The target is a DUF2488 family protein from Aphanocapsa feldmannii.

Target sequence: MGIYHFVAASERFLCEEEPLEELLRERTRNYAEHDKAIDFWLVRQPAFLESGAIGPEVDSVPRPAAALISTDRKFITFMKLRLEFVLRGCFEAPSDTIADALASIGN

Starting nanobody binder, numbered sequentially along its chain: EVKLVESGGGLVQPGGSLRLSCAASGSTSGITEMGWYRQTPGKQRDLVADIYSNGIIHYGDSVKGRFTISRDNTKNTVYLQMNSLKPEDTAVYYCYGVVGGIEDYWGQGTQVTVSS

In silico complex, binder last:
């Protein structure tokens, strides 16, 4: 159905060590002010990384992993530049290998 | 550790065609993305086209339907076929590559000029 872009790294890095909470909170507030539907998500232990659809580069991401996922390619490009050493990629979902772009294997 | 070398730029009339090539050398086994950006003076680099190792292709909105990216995996080379060229396509075209999904590399750029 659609193309999702992402940056991925360890859960510790994305969810605890980087100050992403404030950036994402500000972006969420801006979307609400402009009546825009949310098109970005921070997913802990994202299932798509284990799907085989991305490629062997996912092995470089320590587990447990997290990903910031968006349909907005420009936002993910901006985040890649800000974070520098995160894995960037994209995938199509739903597909035979990825049923839900936002699914987590963490239960 | 990866070098990207562009070729194929030049001067062409509106409505014409050009084919750009970008050859990667060095530690190429880990390349996960290759593609093209372009830049006009005073502006930021804009996506023209890219192709991921998983086969997904993206085009910039202004070039969809006119440009085609393709890849020769045996030579670690990507091509950009540019048809129906317009004066607005005039720019320096940069080859771009990503290793391991993480490390970005850029070529030196090749000038494309579309002018009558």
């Amino acid at each position: 159905m659609g193309i999702y872009h992402f940056v991925a790294a360890s859960e510790r890095f994305l969810c605890e060590e980087e100050p992403l909470e404030e950036l994402l909170r500000e972006r969420t507030r801006n979307y609400a002010e402009h009546d825009k539907a949310i098109d970005f998500w921070l997913v802990r232990q994202p299932a798509f990384l284990e799907s085989g659809a991305i490629g062997p580069e996912v092995d470089s991401v320590p587990r447990p992993a997290a990903a910031l996922i968006s349909t907005d390619r420009k936002f993910i490009t901006f985040m890649k530049l800000r974070l520098e050493f995160v894995l960037r990629g994209c995938f199509e979902a739903p597909s035979d290998t990825i049923a839900d772009a936002l699914a987590s294997i963490g239960n | 550790e990866v070098k990207l070398v562009e070729s194929g730029g030049g001067l062409v009339q509106p409505g014409g065609s050009l084919r750009l090539s970008c050859a990667a050398s060095g530690s190429t086994s880990g390349i996960t993305e290759m593609g093209w950006y372009r830049q006009t003076p005073g502006k930021q680099r804009d996506l023209v086209a890219d192709i991921y190792s998983n086969g997904i292709i993206h085009y910039g909105d202004s070039v969809k339907g006119r440009f085609t990216i393709s890849r020769d995996n045996t030579k670690n080379t990507v091509y950009l076929q540019m048809n129906s060229l317009k004066p607005e396509d005039t720019a320096v075209y940069y080859c771009y590559g990503v290793v391991g999904g993480i490390e970005d590399y850029w070529g030196q750029g090749t000038q494309v000029t579309v002018s009558s």

All structures and effects on binding here are computed predictions, not measurements.

Problem: What are the binder edits I57K and I102F together likely to do to binding?

Solution: Likely diminish it. In CDR3, I102 rests against target F85, and its backbone hydrogen-bonds to target K80. F102 keeps both contacts and also reaches target S60, V86 and L87. Position 57, in CDR2, makes no stable contact before or after. The contacts do not explain the loss, and neither edit can be blamed alone.

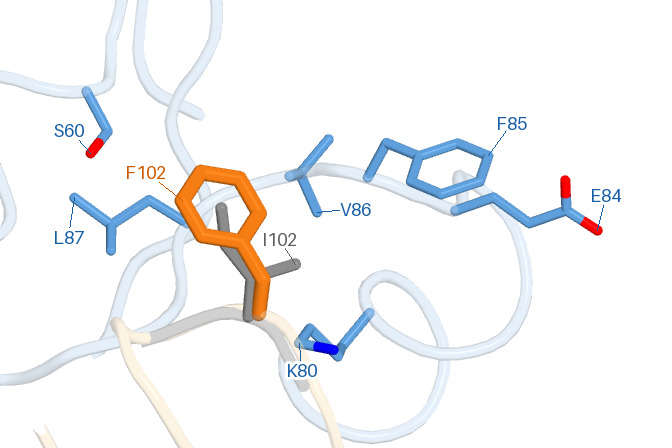
I102F near target S60, K80, F85, V86 and L87, with the old side chain gray, the new one orange and target residues blue. Each close-up shows one of several predicted models, with close polar atoms joined by dashes; the description keeps to bonds found in a majority of the models.

Problem: Is the mutant with I56L and G101N a gain or a loss for binding?

Solution: A large predicted loss. Binder I56, in CDR2, lies against target C90 and F91, while G101, in CDR3, forms a backbone-to-backbone hydrogen bond with target R88. The mutant cannot be placed reliably on the target, and either edit could be responsible.

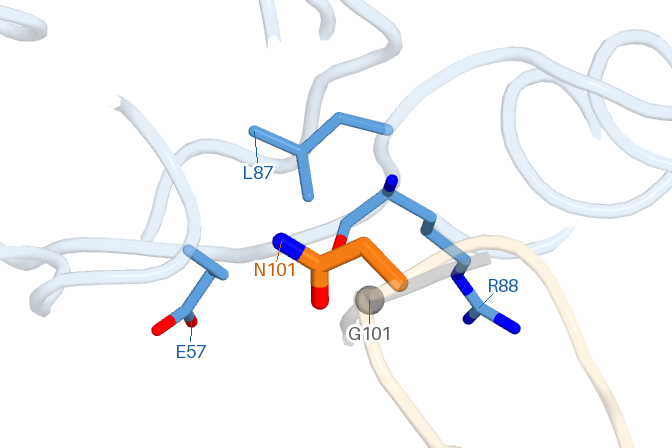
G101N, overlaid on the earlier pose, near target E57, L87 and R88.

Problem: Classify the effect of G101Q on affinity: enhancing, neutral or detrimental?

Solution: Strongly detrimental, by prediction. Replacing only the glycine that bonds to target R88 leaves no dependable binding arrangement. That close backbone pairing may leave little room for a side chain.

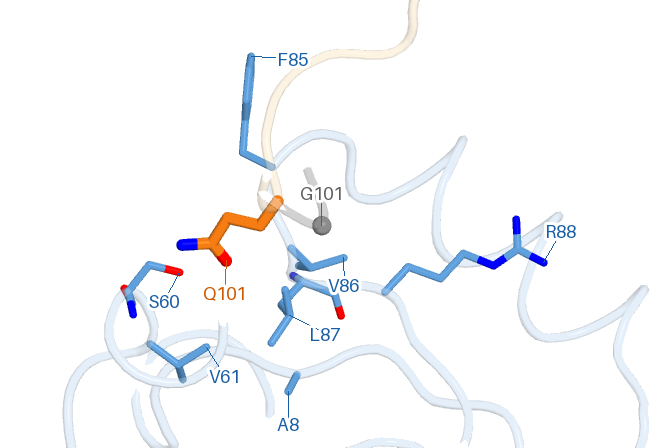
G101Q, overlaid on the earlier pose, near target S60, V86, L87 and R88.

Problem: What is G101E likely to do to binding?

Solution: Likely diminish it greatly. Glutamate could in principle attract target R88, but glycine's bond is to that residue's backbone, and the mutant finds no convincing fit. A complementary charge does not appear to make up for losing glycine.

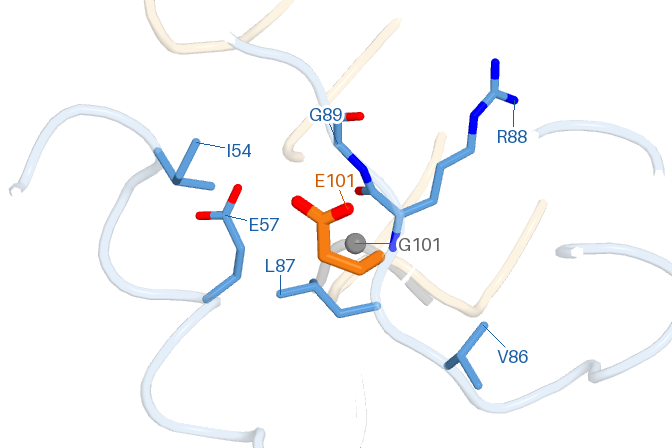
G101E, overlaid on the earlier pose, near target E57, L87 and R88.

Problem: Would you call S53G a gain or a loss for binding?

Solution: Neither; it is predicted to be a wash and is not kept. In CDR2, S53 only grazes target I54 and E57. Glycine makes no lasting contact, and binder H58 loses its packing against target H5, so these contacts seem to matter little.

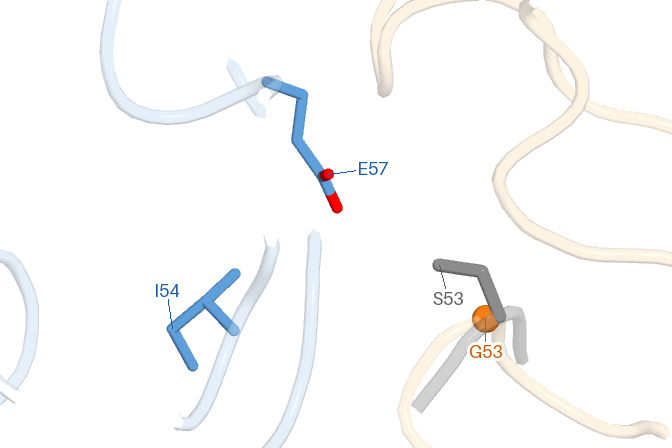
S53G near target I54 and E57.

Problem: Is Y96D enhancing, neutral or detrimental to affinity?

Solution: Detrimental, as modelled. Y96, in CDR3, only brushes target R88, yet with aspartate the binder's placement becomes uncertain. So light a contact hardly explains the result; the ring may help support the binder's own structure.

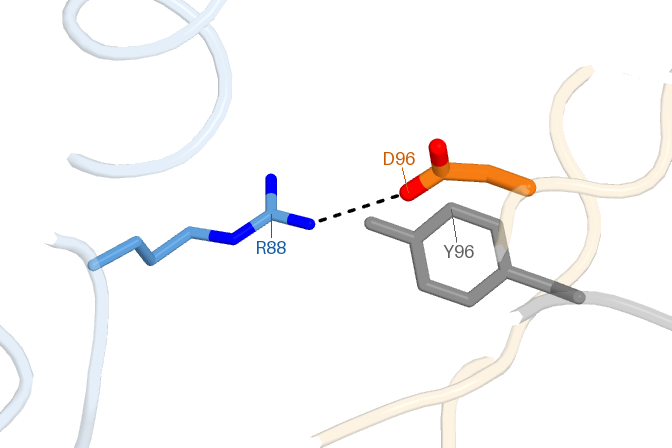
Y96D near target R88.

Problem: What is D50Q likely to do to binding?

Solution: Likely diminish it. D50, in CDR2, forms a salt bridge with target R73. Glutamine can hydrogen-bond but has no charge, and the mutant has no well-defined position on the target. The arginine probably needs an acidic partner here.

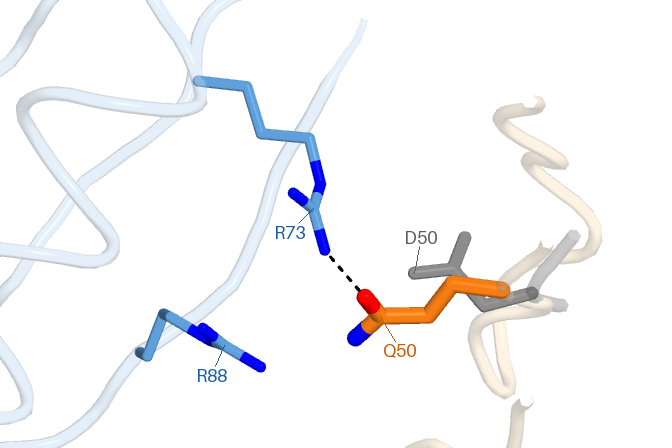
D50Q near target R73 and R88.

Problem: Is Y52L a gain or a loss for binding, in your view?

Solution: A large loss is predicted. Y52, in CDR2, lies against target G89 and C90, and with leucine no reliable complex emerges. Glycine leaves the target backbone exposed, and a flat ring plausibly covers it better than a branched side chain.

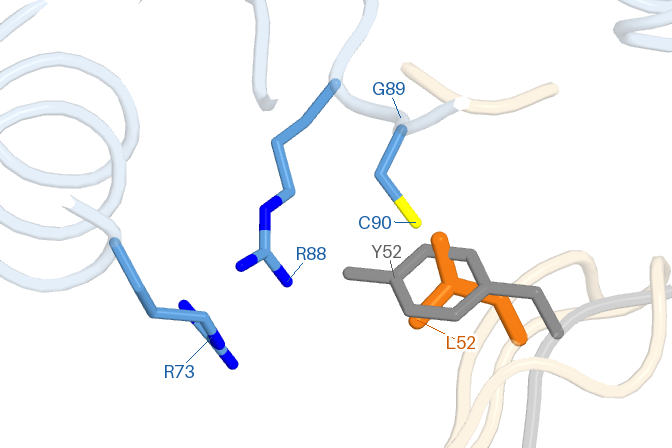
Y52L near target R73, R88, G89 and C90.

Problem: Classify the effect of G100M on affinity: enhancing, neutral or detrimental?

Solution: Neutral, by prediction. G100, in CDR3, skims target E57 and L87. Methionine packs against that glutamate, but a nonpolar chain beside a charged group may offer little. The edit is dropped.

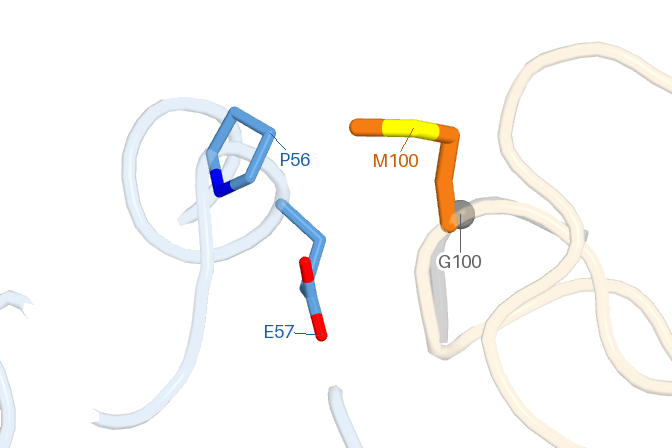
G100M near target P56 and E57.

Problem: What is G101T likely to do to binding?

Solution: Likely diminish it sharply. Like the longer replacements, threonine leaves the binding geometry unresolved. The backbone bond to target R88 may depend on glycine's small size, or on backbone angles that other residues adopt poorly.

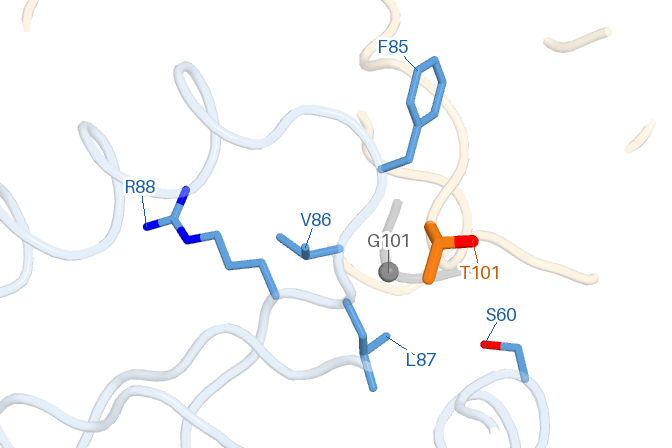
G101T, overlaid on the earlier pose, near target V86, L87 and R88.

Problem: Is G100A a gain or a loss for binding?

Solution: A predicted wash, so glycine stays. Alanine touches target E57 and L87 as lightly as glycine does. Unlike its neighbor at 101, this binder position appears to have room for a side chain.

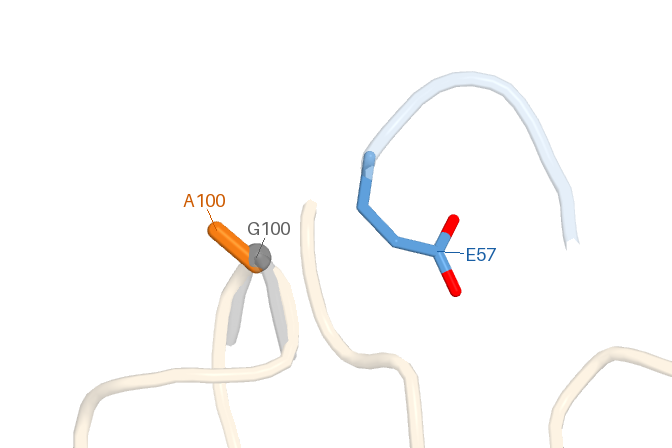
G100A near target E57.

Problem: Is T32S enhancing, neutral or detrimental to affinity?

Solution: Neutral, as computed. T32, in CDR1, packs against target E57, while serine, a methyl group smaller, scarcely reaches it. That packing seems to contribute little. The starting sequence remains the best design so far.

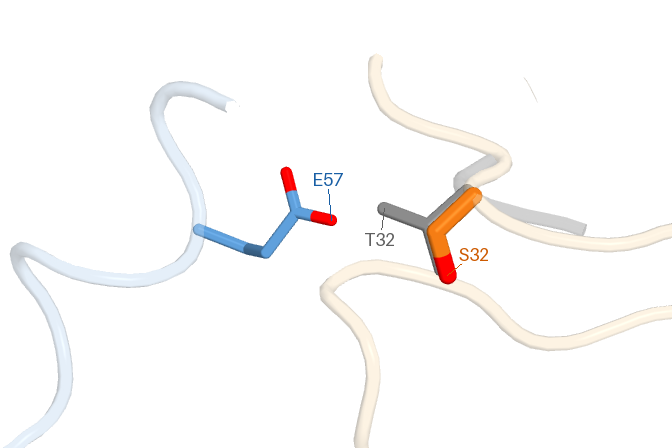
T32S near target E57.

Problem: What is H58N likely to do to binding?

Solution: Likely enhance it, and this mutant becomes the best design so far. In CDR2, H58 sits against target H5 and C90, whereas N58 rests on target R73. A smaller, neutral amide may fit better beside that positively charged side chain.

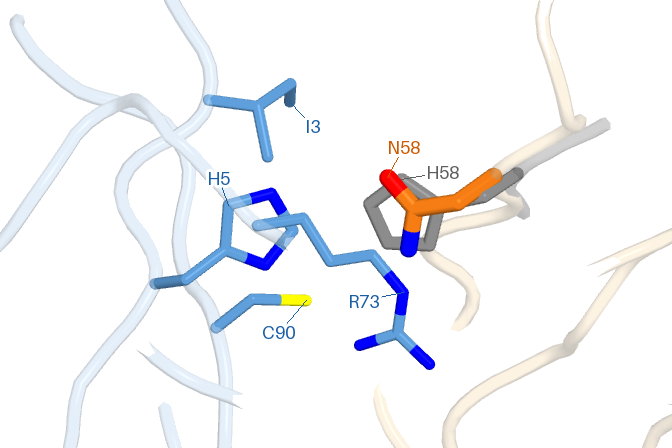
H58N near target I3, H5, R73 and C90.

Problem: Is adding I56V and V98T a gain or a loss for binding?

Solution: A predicted gain, and both edits are carried forward. V56 covers target I3, C90 and F91, as I56 does in the H58N mutant. In CDR3, V98 only grazes target R88, but threonine, similar in shape and bearing a hydroxyl, hydrogen-bonds to it. Elsewhere, binder N54 gains a hydrogen bond to the backbone of target A53, while N58 loses its packing against target R73, and I102 against target L87. The new bonds could explain the gain, but neither edit is tested alone.

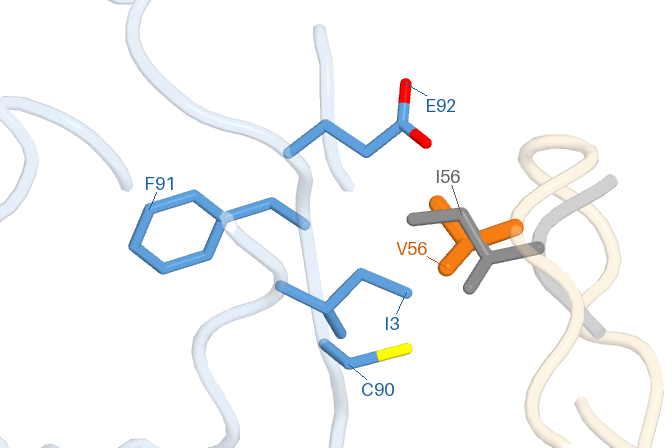
I56V near target I3, C90, F91 and E92.

Problem: Classify the effect of V56M on affinity: enhancing, neutral or detrimental?

Solution: Detrimental, by prediction, so valine stays. Methionine keeps contact with target I3 and C90 but loses target F91. Binder Y37, in the framework, also loses its hydrogen bond to target R73, though I102 regains target L87. A long, flexible chain seems to suit this patch less well than a compact, branched one.

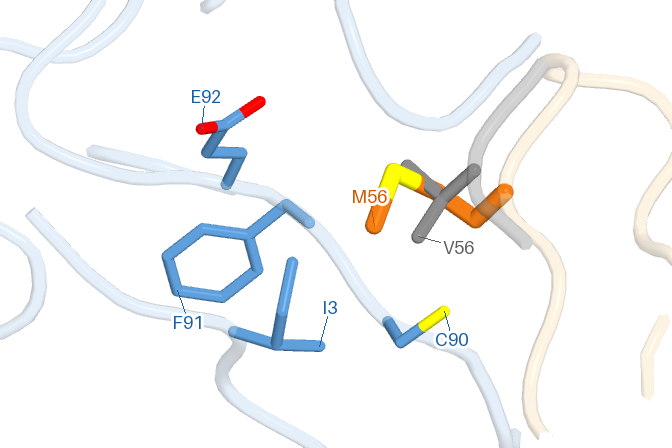
V56M near target I3, C90, F91 and E92.

Problem: What is I57Y likely to do to binding?

Solution: Likely diminish it, and isoleucine is retained. Both side chains make only glancing contact with target I3, so the contacts leave this loss unexplained.

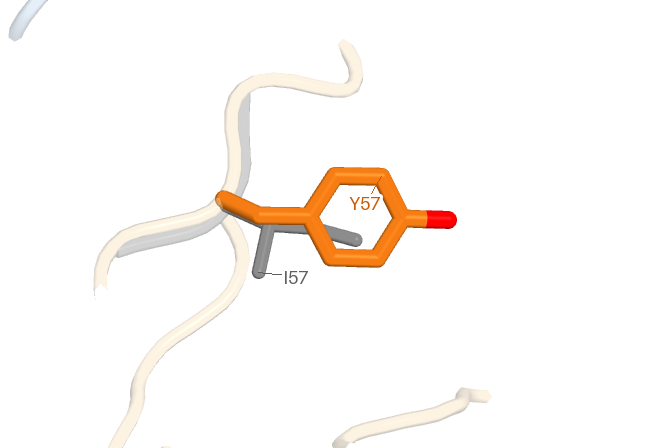
I57Y, with no target residue close enough to be drawn.

Problem: Would you call Y52F a gain or a loss for binding?

Solution: A predicted gain, making this the best design so far. Phenylalanine keeps the ring against target G89 and C90 and sheds only the hydroxyl. Binder N58 gains a hydrogen bond to target H5 and I102 packs against target L87 again, while binder E33, in CDR1, loses a salt bridge to target R88. Taken with Y52L, this suggests that the ring is what matters, and that the hydroxyl may be awkward to accommodate.

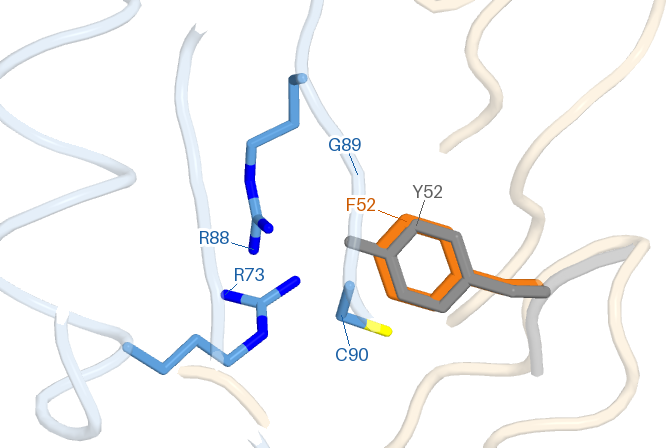
Y52F near target R73, R88, G89 and C90.

Problem: Is G100R enhancing, neutral or detrimental to affinity?

Solution: Neutral, as modelled, and it is not kept. Despite its positive charge, arginine forms no salt bridge with target E57. Like glycine, it merely brushes target E57 and L87, and binder I102 loses its packing against the latter. A nearby opposite charge does not guarantee a useful pairing.

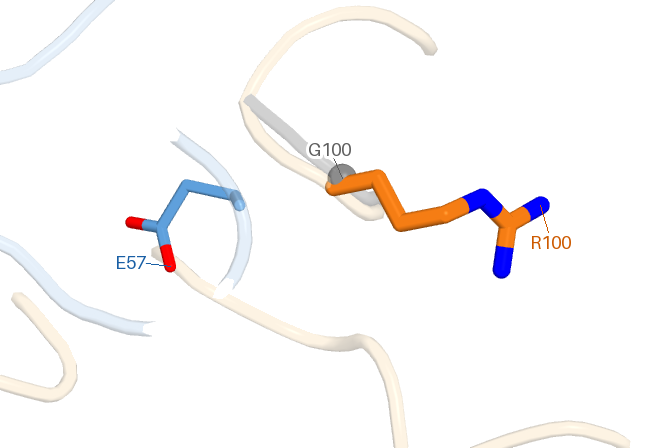
G100R near target E57.

Problem: What is I102W likely to do to binding?

Solution: Likely diminish it greatly, so isoleucine stays. Tryptophan retains the backbone hydrogen bond to target K80 and the packing against target F85 and L87. It also packs against target S60 and V86 and hydrogen-bonds to the serine. These added contacts do not account for the loss. A bulky ring may strain the loop beside binder G101, which would also fit the poorer mutant containing I102F.

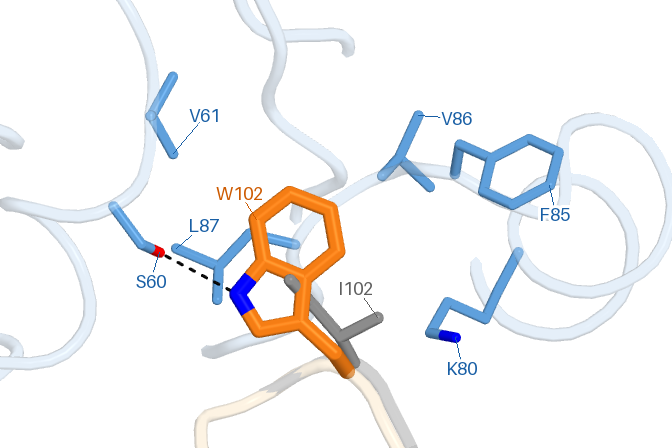
I102W near target S60, K80, F85, V86 and L87.

The best design overall carries Y52F, I56V, H58N and V98T. It is predicted to bind far better than the starting nanobody, and its interface is modelled with confidence.

Final sequence: EVKLVESGGGLVQPGGSLRLSCAASGSTSGITEMGWYRQTPGKQRDLVADIFSNGVINYGDSVKGRFTISRDNTKNTVYLQMNSLKPEDTAVYYCYGTVGGIEDYWGQGTQVTVSS

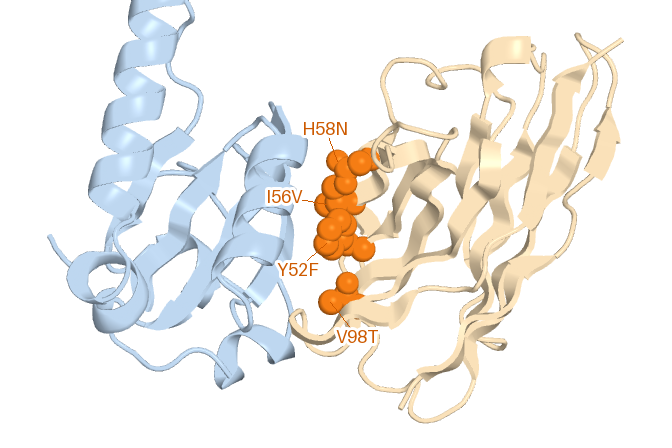
The final complex, with the target pale blue, the binder pale orange and the side chains that differ from the start as orange spheres.

The predictions favor a binder that fits closely along the target strand from L87 to C90. They call for glycine at binder position 101, whose backbone pairs with target R88, and an aromatic ring at 52 over target G89 and C90, with phenylalanine preferred to tyrosine. Compact, branched hydrophobic residues suit the flanks: V56 against target I3 and C90, and I102 against target F85 and L87.

They also favor polar and acidic partners for the target's basic residues. Target R73 forms salt bridges with binder E33 and D50, hydrogen-bonds to Y37, and rests against L47 and N58, whose small amide also bonds to target H5. Target K80 pairs with binder D104 and the backbone of I102, while binder N54 holds the target backbone at A53 and C90. Of these partners, E33, Y37, L47, N54 and D104 are untested by edits. T98 is favored only in combination with V56, and its bond to target R88 is not among the final design's main contacts.

The predictions argue against replacing binder G101, removing the charge at 50 or the rings at 52 and 96, and placing methionine at 56, tyrosine at 57 or a bulky aromatic at 102. Positions 32, 53 and 100 tolerate the edits tried but gain nothing. Throughout, small adjustments to existing contacts fare better than larger side chains that simply touch more of the target.